Student: What surface does this minibinder cover on its target, ketohydroxyglutarate aldolase from Corallococcus?

The target sequence is: MSKDVTVNVLIADPFLERIDGVVSGLRAAGLRDITVLAEVGLVQGVAREDTLAGLERVPGVSAVERSREVRVPPPGSETQ

The starting binder is: SALVEAMVRAYSRGAEIRVQLFDPKKAKRAPAIVILEKDGEEIKFIIRSEEDLDLFEEFIRRLERDPRTRAGARILREVLEELRRQR

Tutor: It pairs a strand with the target's Arg68 to Val72, and also covers the prolines that follow and the neighboring sheet around Leu42. Every structure and outcome here is computed, not measured.

Student: The first mutant has A6E, K26L, A27M and Q86R. Of the old residues, only Lys26 holds the target, through a salt bridge to Glu65. What happens?

Tutor: Predicted affinity increases, and this becomes the parent sequence. Leu26 meets target Ala63, Met27 covers target Leu10 and Val40, and binder Arg29 gains a salt bridge to Asp13 and hydrogen bonds to the target backbone. A better seated loop may outweigh the lost bridge, though no swap is isolated.

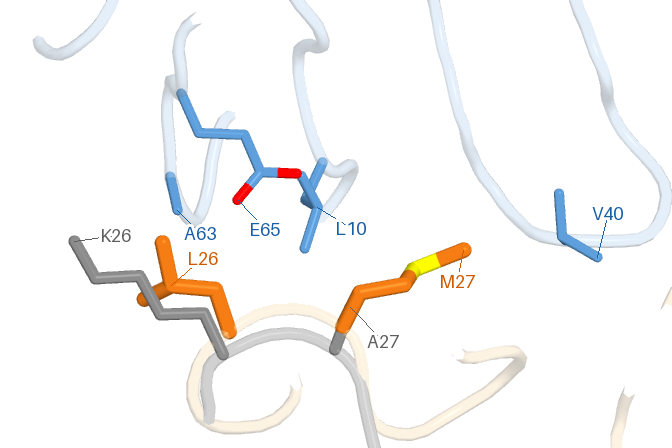
K26L and A27M near target Leu10, Val40, Ala63 and Glu65, with old side chains gray, new ones orange and target residues blue. Only one of the repeated predictions is pictured each time, with dashes for its possible hydrogen bonds; a bond that most other predictions lack is treated as absent in the text.

Student: And Q20E? Gln20 hydrogen-bonds to target Gln44 and lies against Glu69.

Tutor: The calculation favors it, so it is carried forward. Glu20 hydrogen-bonds to the target's Asn8, Gln44, Ser67 and Arg68 backbone. A carboxylate accepting bonds from these donors probably repays the cost of sitting near target Glu69.

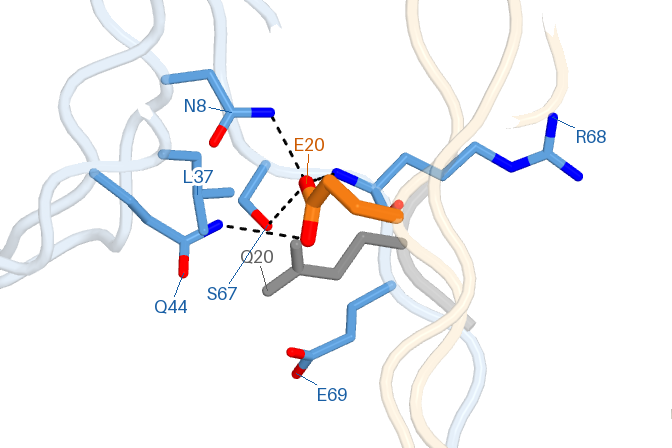
Q20E with target Asn8, Gln44, Ser67 and Arg68.

Student: What about S12E, L21Q, R48H and E82A? Ser12 grazes target Pro75, Leu21 and Glu82 both hold target Arg68, and Arg48 bonds to the target's Glu39 backbone.

Tutor: Predicted affinity decreases sharply. Gln21 keeps the backbone pairing, but the side-chain packing and salt bridge to target Arg68 vanish, as does the Glu39 bond. Loosening the grip on that arginine may be part of the cost.

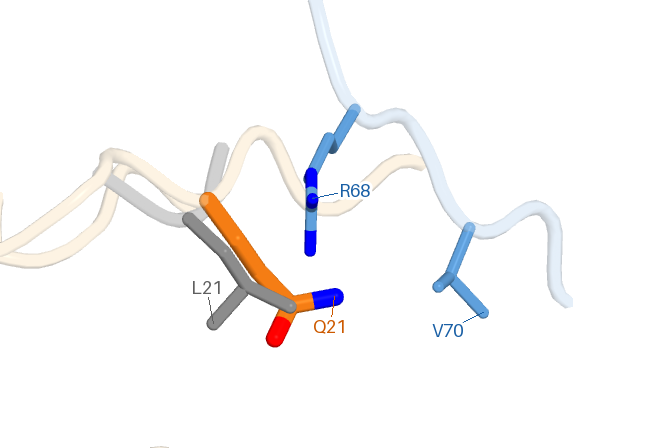
L21Q beside target Arg68 and Val70.

Student: Next are V19I, P31L and P67E. Val19 pairs with target Val70 through the backbone, while neither proline has a lasting target contact in this parent.

Tutor: This mutant is favored by the calculation and becomes the parent sequence. Ile19 keeps the pairing, and Leu31 and Glu67 make no steady contact, so the contacts leave the gain unexplained.

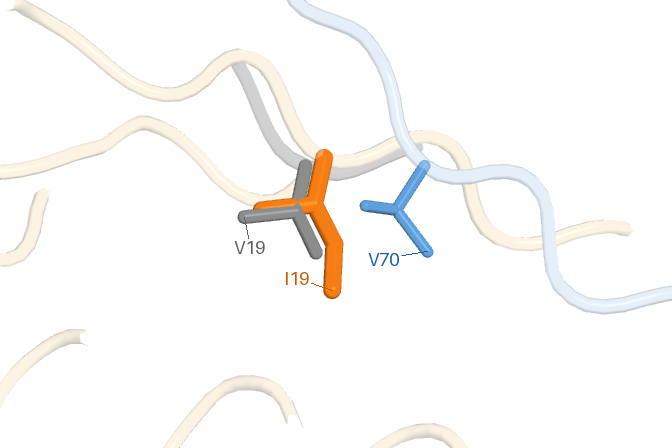
V19I opposite target Val70.

Student: How do R18L, E20M and R68K fare? Arg18 forms a salt bridge with target Glu69, Glu20 has its hydrogen bonds, and binder Arg68 brushes target Pro75 and Gly76.

Tutor: Predicted affinity is about unchanged, so the parent stays. Leu18 lies against target Glu69 and Arg71, and Met20 reaches target Leu37. New nonpolar contact and fewer like-charge neighbors may offset the lost polar bonds.

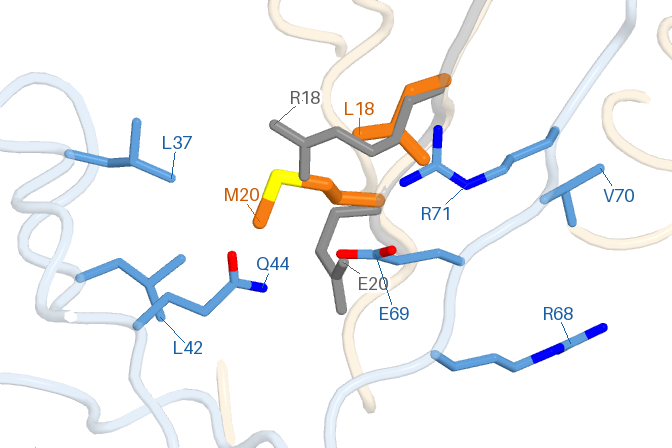
E20M and R18L with target Leu37, Glu69 and Arg71.

Student: And A15T, where the binder's alanine only skims target Pro74 and Pro75?

Tutor: The calculation has no real preference, and the swap is dropped. Thr15 is just as peripheral, which probably explains why.

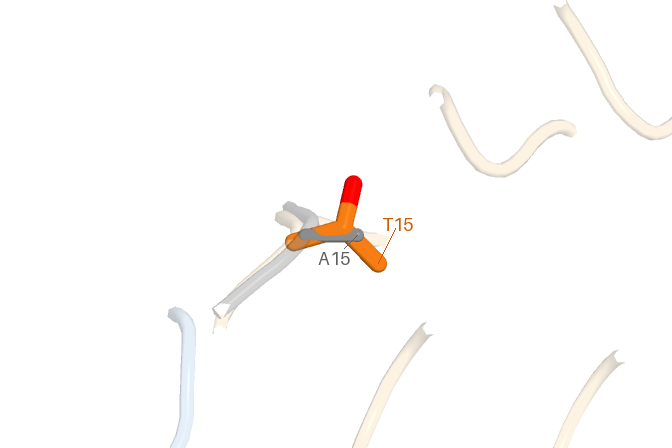
A15T, with no target residue close enough to be drawn.

Student: E20D shortens the side chain that reaches target Asn8, Gln44, Ser67 and Arg68. What follows?

Tutor: It is disfavored by the calculation. Asp20 retains only the Gln44 bond and still sits near target Glu69. It seems to pay for the charge without reaching the other partners.

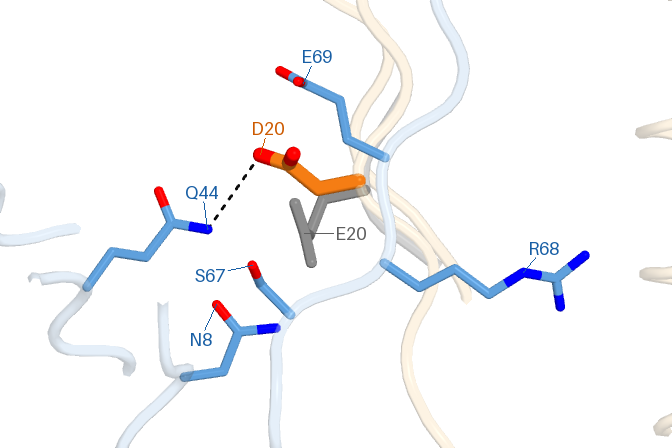
E20D with target Asn8, Gln44, Ser67 and Glu69.

Student: Suppose we combine E20S, F22M and L26Y. Besides Glu20's bonds, that involves Phe22 on target Leu42 and Leu26, now against target Glu65.

Tutor: There is a large decrease in predicted affinity. Ser20 bonds only to target Gln44. Met22 and Tyr26 both find contacts, but binder Met27 leaves target Leu10 and Val40. The thinner network and the shifted loop could both contribute.

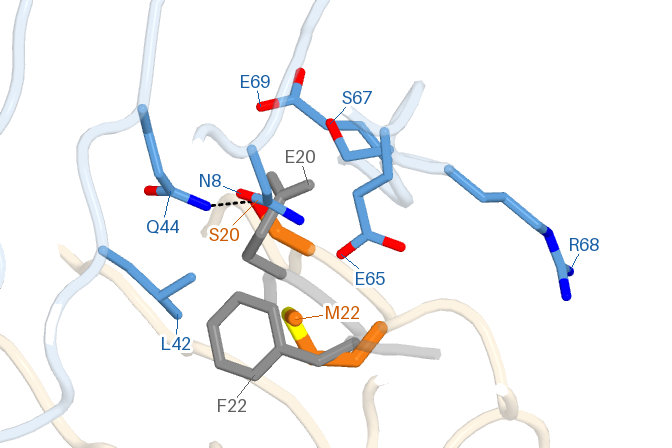
E20S and F22M with target Asn8, Leu42 and Gln44.

Student: What of D23P, T69N and I75T? Asp23 sits near the like-charged target Glu65, Thr69 rests on target Pro75, and Ile75 on target Val72.

Tutor: The calculation strongly disfavors them. Pro23 removes the charge pairing, but Asn69 hardly reaches Pro75. Thr75 still touches Val72, while binder Ile17 loses its side-chain contact there. A weaker nonpolar cover over that valine is one plausible cause.

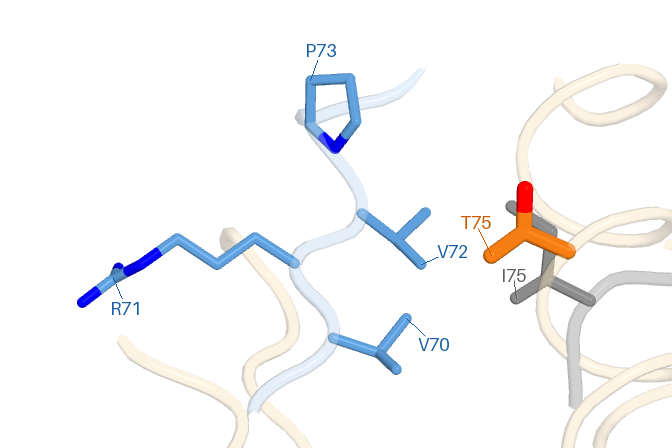
I75T near target Val70, Val72 and Pro73.

Student: Now R18K, E20Q, K44P and D54E. Arg18 bridges to target Glu69, Glu20 holds its polar partners, Lys44 grazes target Leu37, and Asp54 has no steady contact.

Tutor: Predicted affinity decreases. Lys18 lacks the salt bridge, and Gln20 makes only glancing contacts, consistent with the earlier preference for glutamate. A proline may also strain the binder's strand at 44.

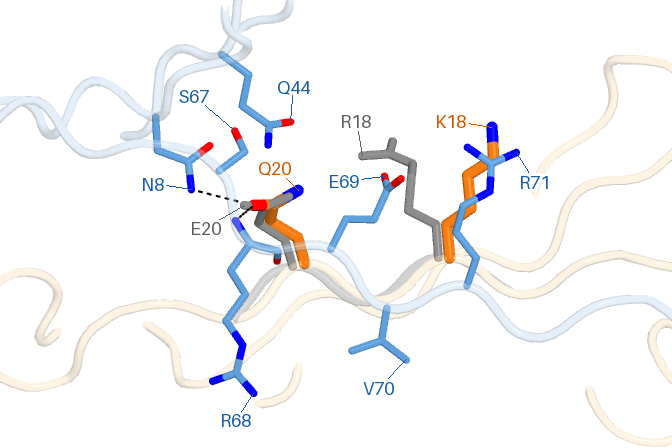
E20Q and R18K with target Gln44, Ser67, Glu69 and Arg71.

Student: And I19V, E20S and M27R? Ile19 pairs with target Val70, Glu20 bonds around target Gln44, and Met27 covers target Leu10 and Val40.

Tutor: This one is heavily disfavored by the calculation. Val19 keeps the pairing, but Ser20 loses the hydrogen bonds and Arg27 finds no stable partner. A charged side chain probably suits that nonpolar patch poorly.

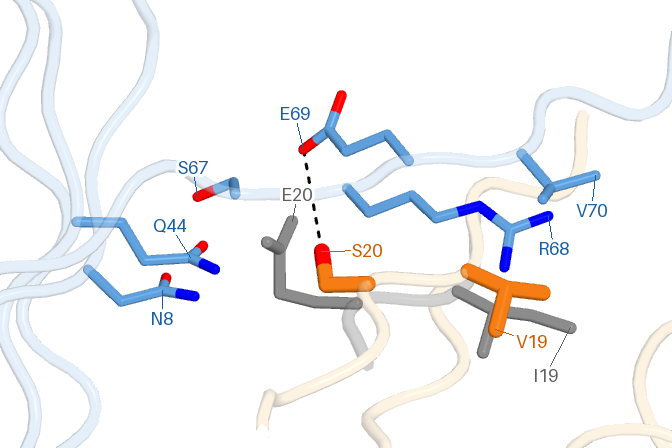
E20S and I19V with target Gln44, Arg68, Glu69 and Val70.

Student: What does E20S do alone, replacing the side chain that bonds to target Asn8, Gln44 and Ser67?

Tutor: Predicted affinity decreases, though less steeply. Serine appears too short to hold those partners. The comparison suggests that the accompanying swaps added to the cost in both earlier serine mutants.

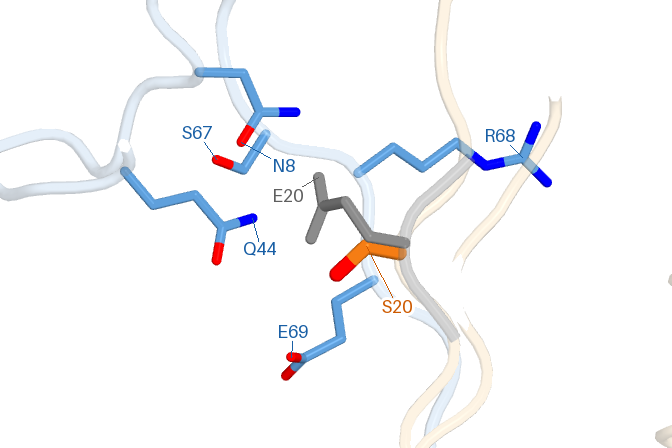
E20S with target Asn8, Gln44 and Ser67.

Student: Consider I17F, E20N and F22N. Ile17 pairs with and leans on target Val72, Glu20 has its network, and Phe22 covers target Leu42.

Tutor: The calculation disfavors this by a wide margin. Phe17 keeps both Val72 contacts, Asn20 hydrogen-bonds only to target Ser67, and Asn22 trades Leu42 for a bond to target Asn8. Uncovering Leu42 may compound the losses at binder position 20.

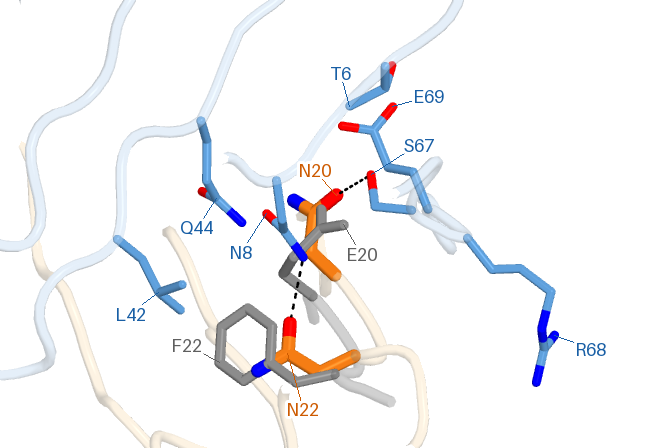
E20N and F22N with target Asn8, Leu42 and Ser67.

Student: How about R18K by itself? The arginine bridges to target Glu69 but also lies near target Arg71.

Tutor: Predicted affinity holds about level, and the parent stays. Lys18 touches both residues without the bridge, so that bridge seems dispensable. The decrease with R18K, E20Q, K44P and D54E probably came from the other swaps.

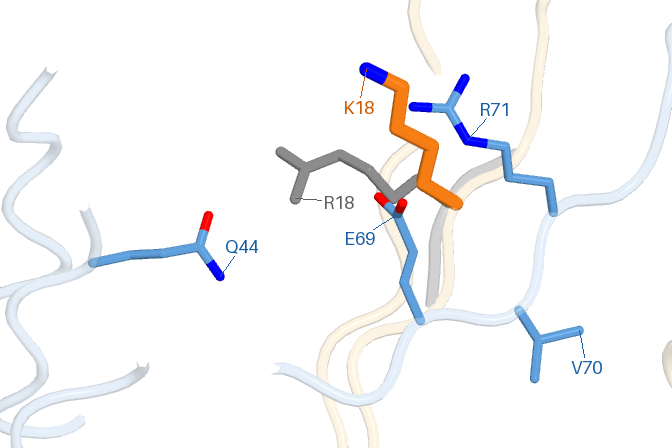
R18K beside target Glu69 and Arg71.

Student: Then I17E, R18K, D23R and R29M? Ile17 sits on target Val72, Arg18 at Glu69 and Asp23 near Glu65. Arg29 engages the target's Asp13, Leu16 and the backbone of Ile11, Val40 and Gly41.

Tutor: Predicted affinity decreases greatly. Met29 merely touches target Val40, and Glu17 brings a charge against Val72. Arg23 meets Glu65 without a salt bridge, while Lys18 does bridge to Glu69. Losing Arg29's polar anchor is a likely contributor, though it isn't isolated.

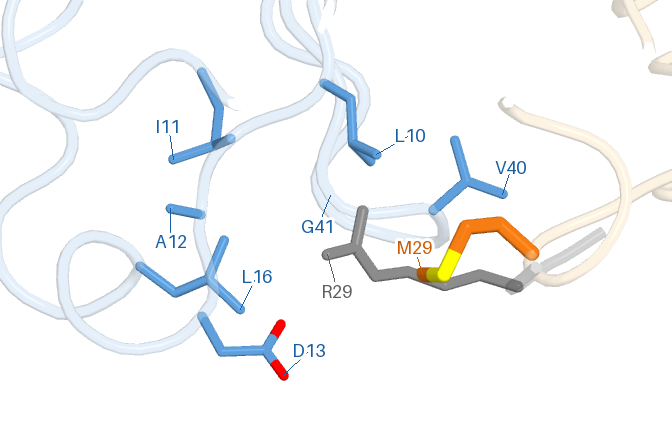
R29M with target Ile11, Asp13, Leu16, Val40 and Gly41.

Student: What about E16W? Glu16 forms a salt bridge with target Arg71 and touches Pro74.

Tutor: The calculation rates it about the same, so it isn't kept. Trp16 spreads along target Arg71 through Pro74, and that broad contact may compensate for the bridge.

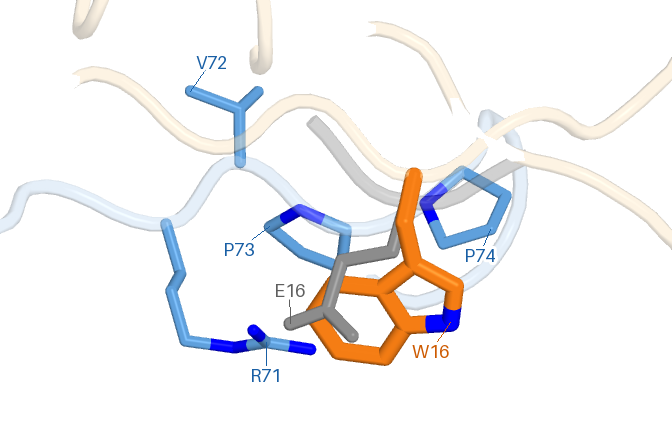
E16W with target Arg71, Val72, Pro73 and Pro74.

Student: And R18E, E20P, I75K and R86E? Arg18 bridges to target Glu69, Glu20 has its hydrogen bonds, Ile75 rests on target Val72, and Arg86 is near target Arg68.

Tutor: They are disfavored by the calculation. Glu18 faces a like charge in Glu69, and Pro20 loses the network and probably fits a strand poorly. Lys75's new bond to the target's Arg71 backbone and the relief of repulsion at 86 apparently don't compensate.

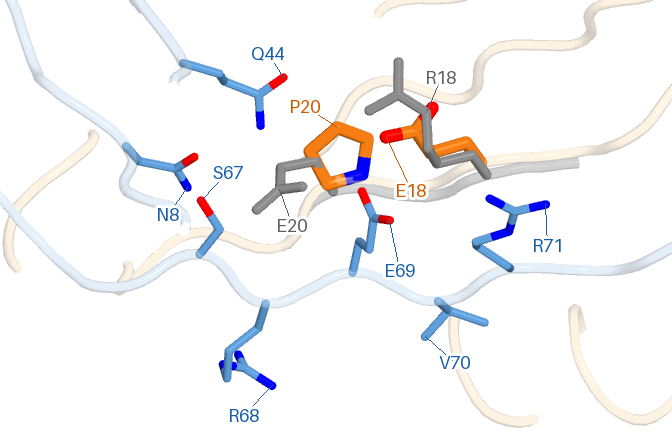
E20P and R18E with target Gln44, Arg68, Glu69 and Arg71.

Student: Which design comes out best?

Tutor: The parent carrying A6E, V19I, Q20E, K26L, A27M, P31L, P67E and Q86R. Its modelled interface is confident, and its predicted affinity is far above the start's.

Its sequence is: SALVEEMVRAYSRGAEIRIELFDPKLMKRALAIVILEKDGEEIKFIIRSEEDLDLFEEFIRRLERDERTRAGARILREVLEELRRRR

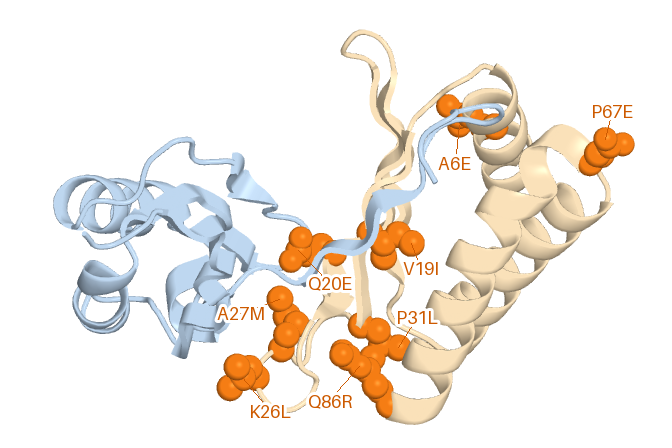
The final complex, with the target pale blue, the binder pale orange and side chains that differ from the start as orange spheres.

Student: So what does this target want from a binder?

Tutor: The predictions favor a strand whose positions 17, 19 and 21 pair with the target's Val72, Val70 and Arg68 backbone, with binder Tyr11, Ile17, Ile75, Leu76 and Val79 giving nonpolar cover to the target's valines and prolines. The clearest preference is glutamate at binder position 20, long enough to reach target Asn8, Gln44 and Ser67. It beats glutamine, aspartate and serine, although methionine breaks even alongside other swaps.

On evidence from combined swaps, they also favor nonpolar side chains at binder positions 21, 22 and 27, against target Arg68, Leu42 and the Leu10 and Val40 patch, and arginine at 29 for target Asp13 and the nearby backbone. Binder positions 15, 16 and 18 tolerate some change. The things to avoid, by these predictions, are shortening Glu20, giving up Arg29, and putting polar side chains on the nonpolar patches.